How does a small protein hold on to a helical surface where greasy side chains lie among glutamines and charged residues? It has to cover the nonpolar patches while offering partners to the polar groups that it takes away from water. That is the problem posed by our target, the flagellar protein FliT from a hydrothermal vent metagenome. All structures and outcomes here are computed rather than measured, and each effect reflects how a structure prediction model rates the interface.

The target sequence is: MNAMARETQWQNIMQMTEQLRELSTQEDWQKMNEVSTQRQIKLEHFFASSVAESEVELVAEGIQKILHSDQILMQISQKQKQQISSEVQKISSGRQAVKAYGQFKNA

Our starting minibinder, 87 residues long, is: MSKKEKKIEQLAELGAKFLAGLTFGGGTGRPPESDEEFQEGYDELQEYAEDNPDYEEFVEEYEEAETPEEKREVLRRALEAMVEDLQ

Computed backbone of the complex, before any changes:
């Protein structure tokens, strides 16, 4: 596989990472699930072959960008998860089922 | 194998496994939340620490962590440190 094809594979992964950022601002979580699954497949395919010395800087820089971008996405996703949990707890205001379940499981 | 070539090989092995365990794209479309989802990243960190003693501190931090968020953060910091070592 030639060096141009490898670089194109990596740039596709980086484009998908940017796409995930855009989808999060649109709150299109279903599409984000689809894109993240496809990015994972492409990551596994890319790393199935050895990383050449000429590729190290590109790959290392890209990993740092993915980690940074995905940490932002995880923070956004966590805020939405907390908002949903708060709304469910308000609906179930007379019950402490989540806390009781946790205490029962630990006992 | 040169030191740089060994690090490149380790980067290839760690990249997919750590990213899958640490990132939004771990095949679920959501942040990792269970020990099972972190296991591959933890295993790779332990292997890496065998040749890189400074990383034993990350292994200890992971084992002391009590929540999925704490475990994910330890693994994330370890991977960032590994990538910085390559640059």
């Amino acid at each position: 596989m030639n060096a141009m094809a490898r670089e194109t594979q990596w740039q596709n992964i980086m484009q998908m990472t940017e796409q995930l950022r855009e989808l999060s601002t649109q709150e299109d979580w279903q599409k984000m699930n689809e894109v993240s699954t496809q990015r994972q497949i492409k990551l596994e395919h890319f790393f199935a072959s050895s990383v050449a010395e000429s590729e190290v800087e590109l790959v290392a820089e890209g990993i740092q960008k993915i980690l940074h971008s995905d940490q932002i996405l995880m923070q956004i996703s966590q805020k939405q998860k907390q908002q949903i949990s708060s709304e469910v707890q308000k609906i179930s205001s007379g019950r402490q089922a989540v806390k009781a379940y946790g205490q029962f499981k630990n006992a | 194998m040169s030191k740089k070539e060994k690090k490149i090989e380790q980067l290839a092995e760690l990249g997919a496994k750590f990213l899958a365990g640490l990132t939004f794209g771990g095949g679920t479309g959501r942040p990792p939340e269970s020990d099972e989802e972190f296991q591959e990243g933890y295993d790779e960190l332990q292997e890496y620490a065998e040749d890189n003693p400074d990383y034993e501190e990350f292994v200890e931090e992971y084992e002391e962590a009590e929540t999925p968020e704490e475990k994910r953060e330890v693994l994330r910091r370890a991977l960032e440190a590994m990538v910085e070592d390559l640059q």

Helix 1 of the binder lays I8, L11 and L19 along the target's V51, V56, V59, I63 and L67. The following loop puts F24 against the target's M32 and L73, and helix 4 runs beside the target from A60 to M74. We compare each variant with the working design, meaning the best one so far, and begin with the starting sequence in that role.

Take E80D, which shortens a helix 4 glutamate that only grazes the target's L67. By the model, binding is about as likely as before. The aspartate makes a hydrogen bond to the target's Q64 without evident benefit, so we keep E80.

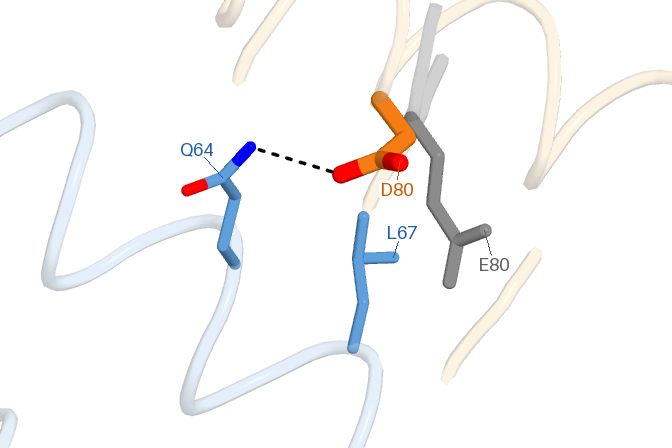
E80D is shown near target Q64 and L67, with the old side chain gray, the new one orange and the target's residues blue. The close-ups each come from a single predicted structure, whose polar contacts are dashed; the description keeps to bonds found in a majority of the models.

Next door, L79A trims a leucine that rests against the target's I63 and L67. This variant is far less likely to bind, by the model, which cannot place it on the target with confidence. We have no new contacts to read, but the leucine probably supplies nonpolar bulk that a methyl group cannot replace. L79 stays.

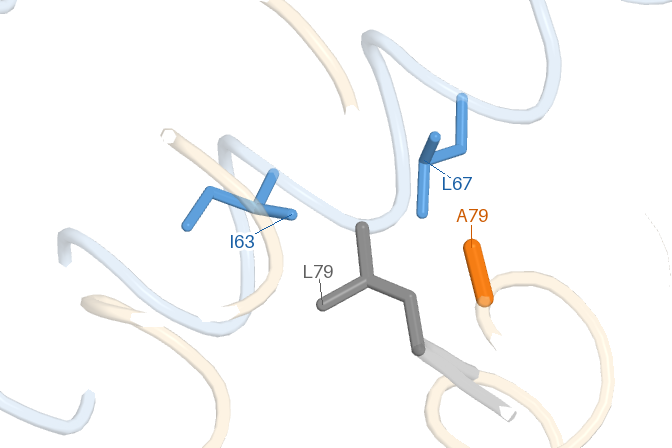
L79A is shown with target I63 and L67.

A12H/A20Q changes two alanines on helix 1. A12 brushes the target's F47 and V51, while A20 sits against its Q40. The model finds this variant far more likely to bind, and it becomes the working design. H12 lies against the target's F47, S50 and V51 and hydrogen bonds to the F47 backbone. Binder Q20 and T23 both hydrogen bond to the target's Q40, although some packing elsewhere is lost. The larger polar side chains plausibly reach partners that alanine could not, but we cannot divide the credit between them.

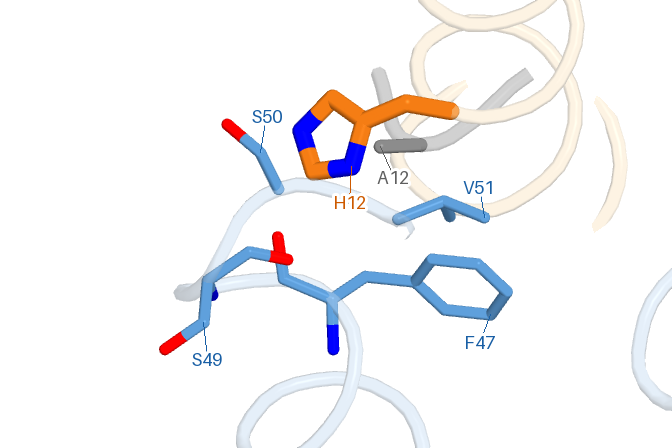
A12H is shown with target F47, S49, S50 and V51.

Now consider K4R/G29S. K4, on helix 1, forms a salt bridge with the target's E53, and loop residue G29 has a backbone hydrogen bond with its S77. Predicted binding becomes much less likely, and neither mutation is kept. Arginine preserves the salt bridge, but serine has no stable partner, and binder Q20 trades the target's Q40 for E44. This variant alone cannot tell us which mutation is responsible.

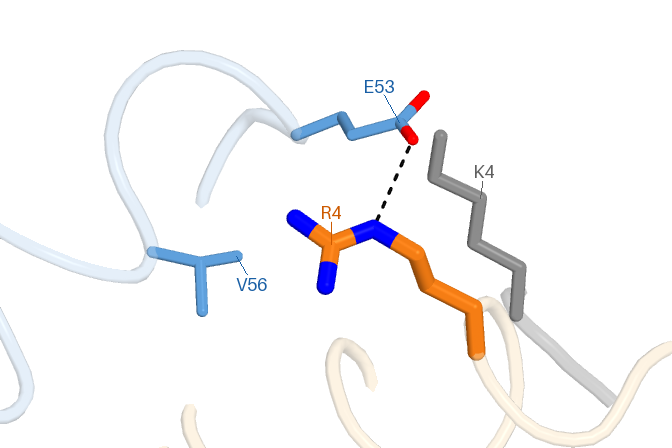
K4R is shown with target E53 and V56.

V83A shrinks a helix 4 valine that leans on the target's A60 and Q64. The result, by the model, is far less likely to bind. Alanine still reaches the target, at I63 and Q64, but binder Q20 loses its bonds to target Q40, and binder L22 leaves target L67. Perhaps the valine's bulk sets how the whole binder sits. We keep it.

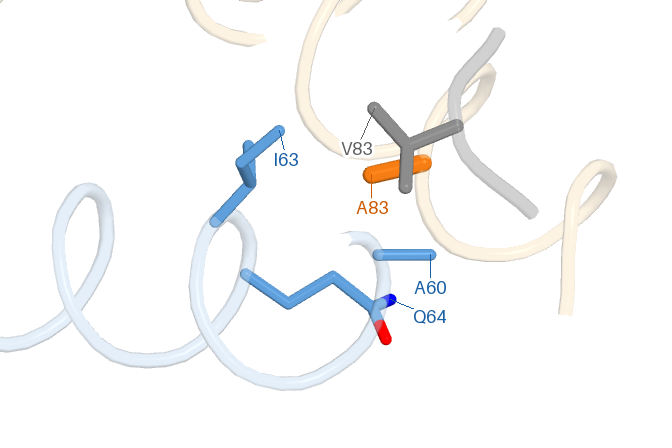
V83A is shown with target A60, I63 and Q64.

In L22I/E73D, we change a helix 1 leucine touching the target's L67 and a helix 4 glutamate hydrogen bonded to its Q71. The model makes this pair less likely to bind, so it is dropped. Isoleucine still touches L67, whereas aspartate has no lasting contact. Shorter reach is a reasonable explanation, although the altered branching at position 22 could also matter.

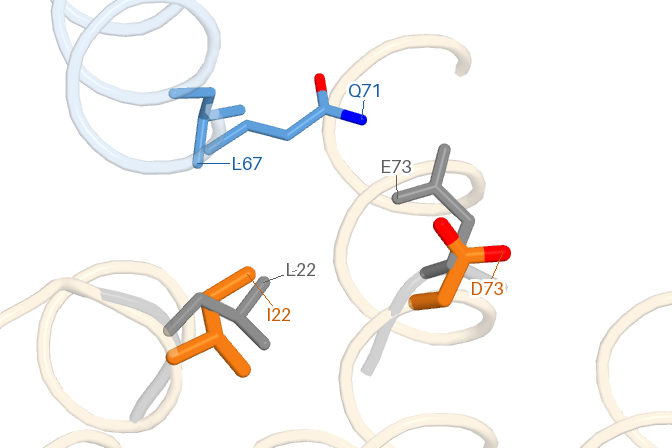
L22I/E73D is shown with target L67 and Q71.

Here is G29S alone, replacing the glycine whose backbone bonds to the target's S77. Binding is far less likely in the model, so this mutation needs no help from K4R to do harm. Serine finds no steady partner, and binder L22, P31 and E73 lose their contacts with target L67, M74 and Q71, respectively. Glycine allows backbone shapes that other residues resist, and this loop may need one. G29 remains.

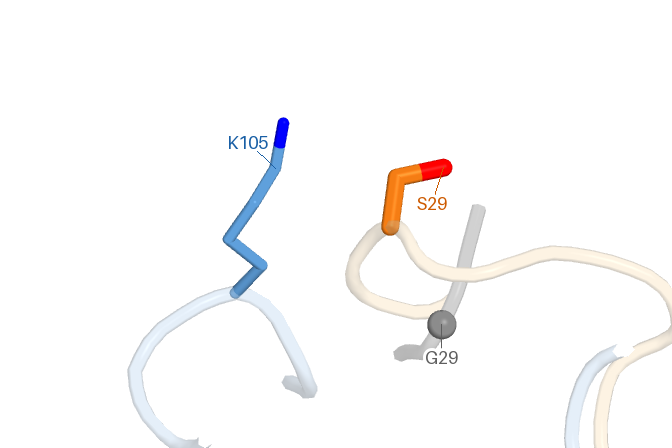
G29S is shown with target K105, with the old binder laid onto the new pose.

E33L puts leucine in place of a loop glutamate that has no steady target contact in the working design. The modelled chance of binding falls sharply, and we leave the mutation behind. Leucine has no steady contact either, while binder L22 and P31 lose their packing. The local contacts do not explain this. E33 did pair with the target's K81 in the starting design, so its charge may still count.

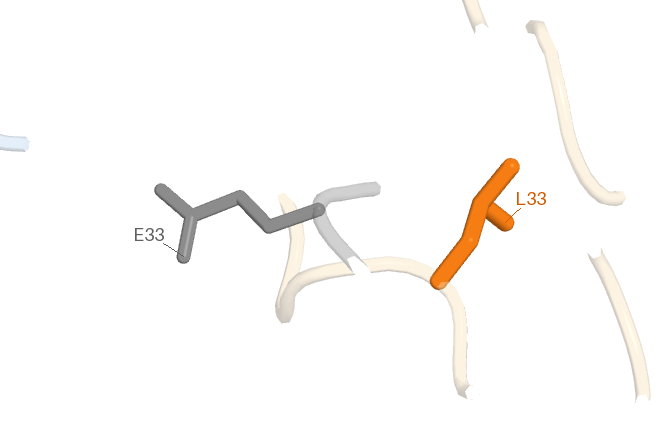
E33L is shown with the old binder laid onto the new pose and no target residue close enough to draw.

In the same loop, G27K replaces a glycine that just skims the target's T37. By the model, this variant is more likely to bind, and it is our new working design. The lysine itself holds no target residue, but neighboring G26 gains a backbone hydrogen bond to the target's Q40, while binder L11 leaves target A60. The benefit may be indirect, through the loop's shape.

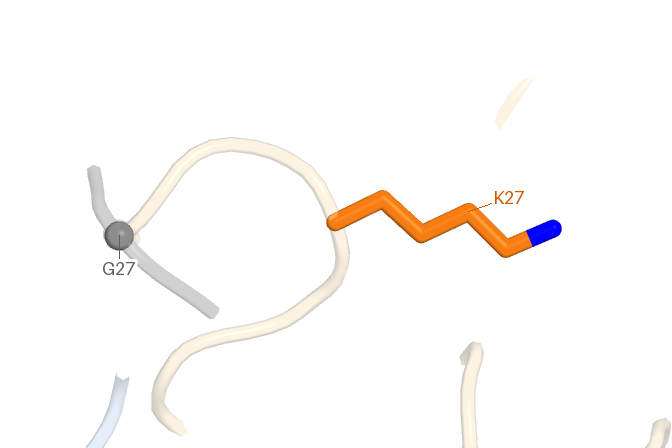
G27K is shown with the old binder laid onto the new pose and no target residue within drawing range.

We return to E80D, with the glutamate now lying against the target's Q64 and sharing a backbone hydrogen bond with it. This time the variant is far less likely to bind, by the model, and no reliable arrangement of the complex emerges. E80 stays. A mutation that was neutral earlier has become costly, perhaps because the glutamate has since acquired a role at the interface.

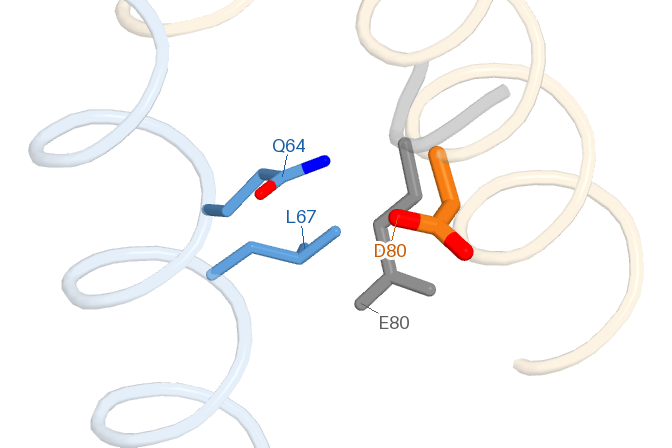
E80D is shown with target Q64 and L67.

K4R/E80D combines that shortening beside the target's Q64 with a change to the lysine paired with its E53. The model judges binding much less likely, and both are set aside. Arginine again keeps the salt bridge, while aspartate has no stable contact, and binder G26 and E73 lose hydrogen bonds. Given its effect alone, E80D could account for the loss.

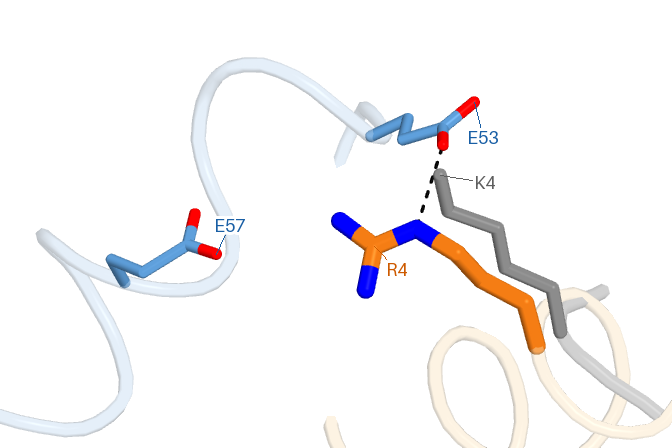
K4R is shown with target E53 and E57.

G15A adds a methyl group on helix 1, where glycine makes glancing contact with the target's F47 and I63. The variant comes out far less likely to bind in the prediction. Alanine does press on F47, but binder A16 loses that same ring, and binder L19 gives up target I63 while gaining L43. Glycine probably lets the helix approach closely, and we retain it.

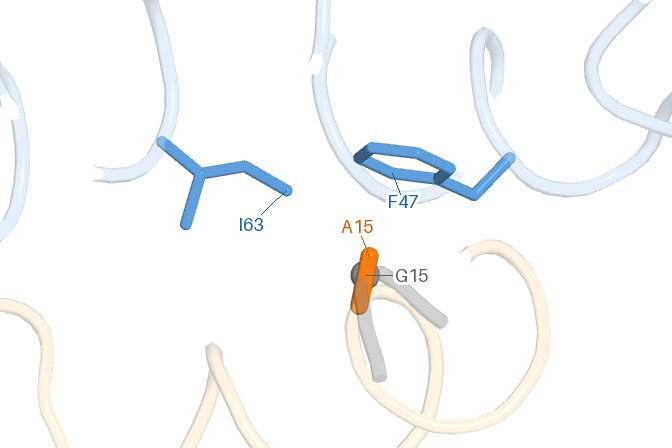
G15A is shown with target F47 and I63.

What about G29S in the present working design, where the glycine only brushes the target's N33 and T37? It is far less likely to bind, by the model, which offers no trustworthy placement, and it is discarded. There was no bond to the target's S77 to lose here, which points toward loop geometry as the reason.

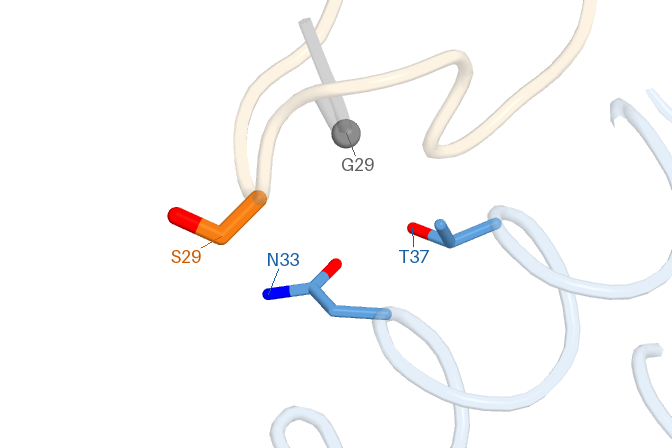
G29S is shown with target N33 and T37, with the variant laid onto the earlier design's pose.

K4E/F24Y reverses the charge facing the target's E53 and adds a hydroxyl to the loop ring nestled among its M32, D70, L73 and M74. Binding is predicted to be less likely, so the working design stands. Tyrosine keeps the ring's contacts and adds the target's S36, but E4 loses the salt bridge. Placing like charges together is the likelier culprit, though neither mutation is tested alone.

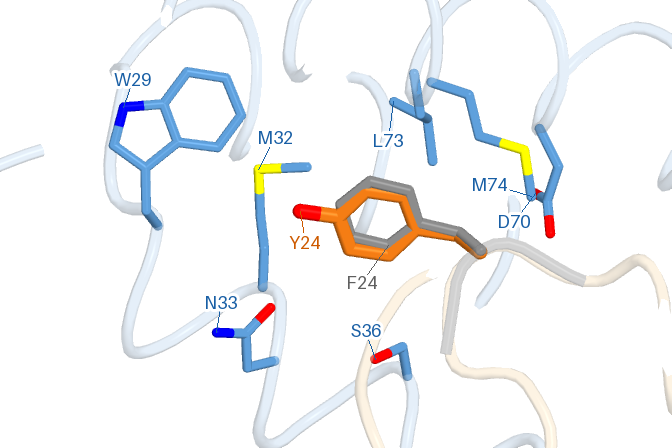
F24Y is shown with target residues including M32, S36, D70, L73 and M74.

With L22M/R72K, we alter the leucine on the target's L67 and a helix 4 arginine lying against its M74. The model considers this variant far less likely to bind, and we pass over it. Neither replacement maintains a target contact, and hydrogen bonds to the target's Q40 are lost too. Preserving greasiness and charge is apparently insufficient when shape changes at one or both positions.

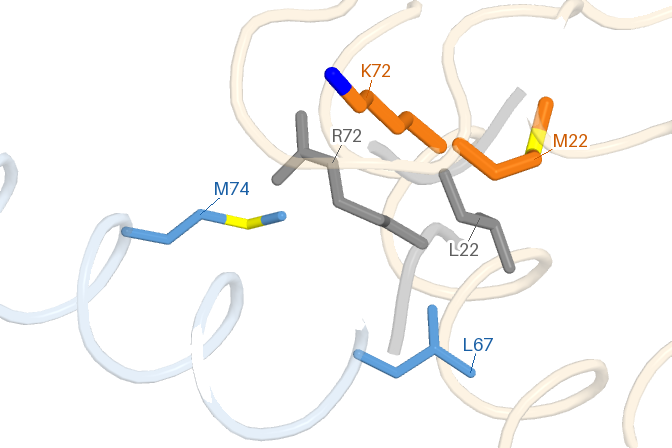
L22M/R72K is shown with target L67 and M74.

F24L/G29S swaps out both the ring beside the target's M32 and the glycine near its N33 and T37. By the model, binding is much less likely, and neither change goes forward. Leucine retains the target's D70, L73 and M74 but misses M32. Serine makes a backbone hydrogen bond to the target's S77, yet that bond does not rescue the variant. Since G29S is harmful alone, we cannot judge the leucine separately.

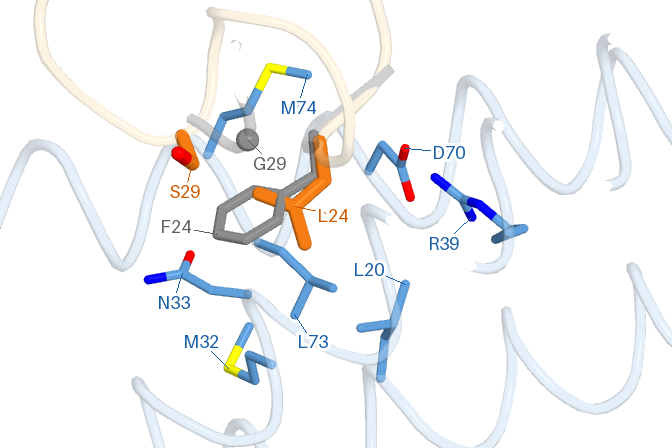
F24L/G29S is shown with target residues including M32, N33, D70, L73 and M74.

At the binder's C terminus, Q87R replaces a glutamine resting on the target's A60. The predicted likelihood of binding hardly moves, and Q87 stays. Arginine adds a salt bridge to the target's E57, packing on E61 and a hydrogen bond to Q64, while binder G26 and E80 lose backbone hydrogen bonds. The gains and losses may cancel.

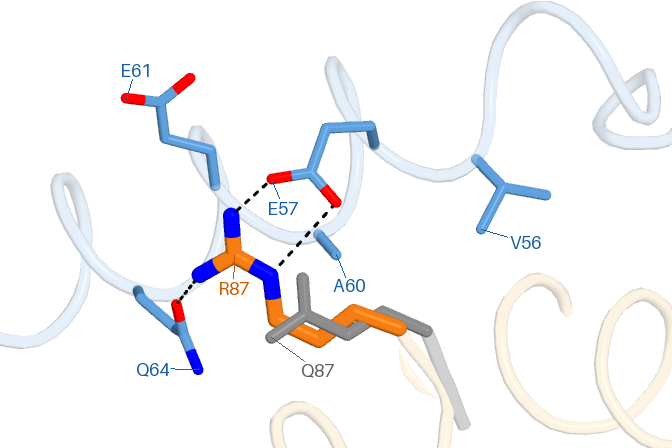
Q87R is shown with target V56, E57, A60, E61 and Q64.

L86V shortens a helix 4 leucine that scarcely reaches the target's V56. The model rates it about equally likely to bind, so L86 is kept. Valine makes the same faint contact, with some shifts elsewhere, suggesting a position at the edge of the interface.

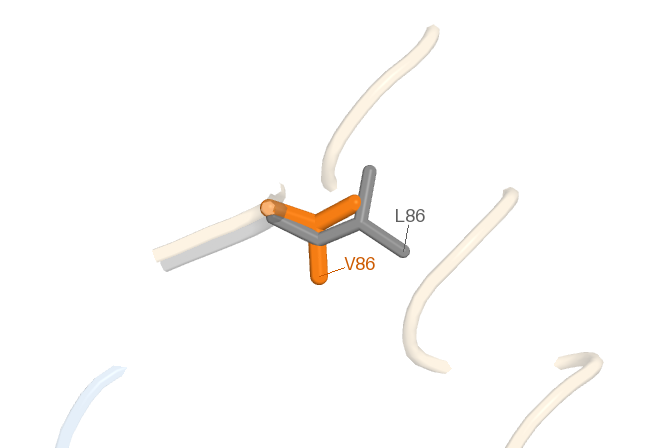
L86V is shown with no target residue near enough to draw.

The best design overall is therefore A12H/A20Q/G27K. By the model, it is far more likely to bind than the starting design, and its interface is predicted with confidence.

Its sequence is: MSKKEKKIEQLHELGAKFLQGLTFGGKTGRPPESDEEFQEGYDELQEYAEDNPDYEEFVEEYEEAETPEEKREVLRRALEAMVEDLQ

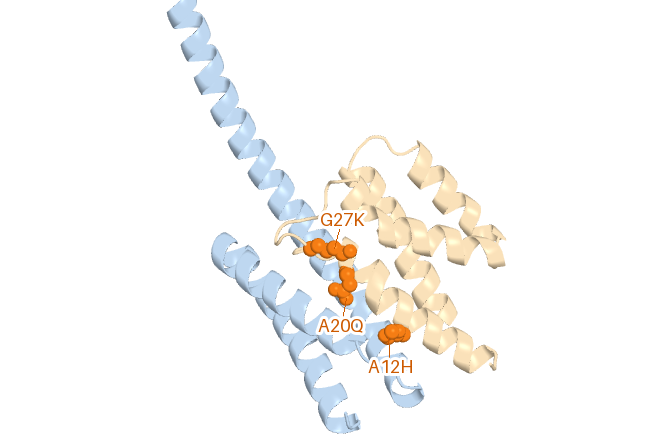
The whole final complex is shown with the target pale blue, the binder pale orange and the side chains that differ from the start as orange spheres.

So what does this target want? The predictions favor a nonpolar core, with binder I8, L11, L19, L22, L79 and V83 covering the target from V51 to L67. They favor keeping F24 by the target's M32 and L73, and R72 along its M74, although neither is tested alone. Around that core, they favor polar side chains long enough to reach a partner: histidine at 12 for the target's backbone at F47 and S49, glutamine at 20 for its Q40, glutamates at 73 and 80 for its Q71 and Q64, and probably a positive charge at 4 for its E53. In the binder's loop, they prefer lysine to glycine at 27, and glutamate to leucine at 33, which faces the target's K81.

The predictions argue against shrinking binder L79 or V83 to alanine, shortening E80 once it engages the target, or adding even a small side chain at G15 or G29. They also give no automatic reward for a new contact. What they favor is a side chain that reaches its partner while leaving the rest of the binder well seated.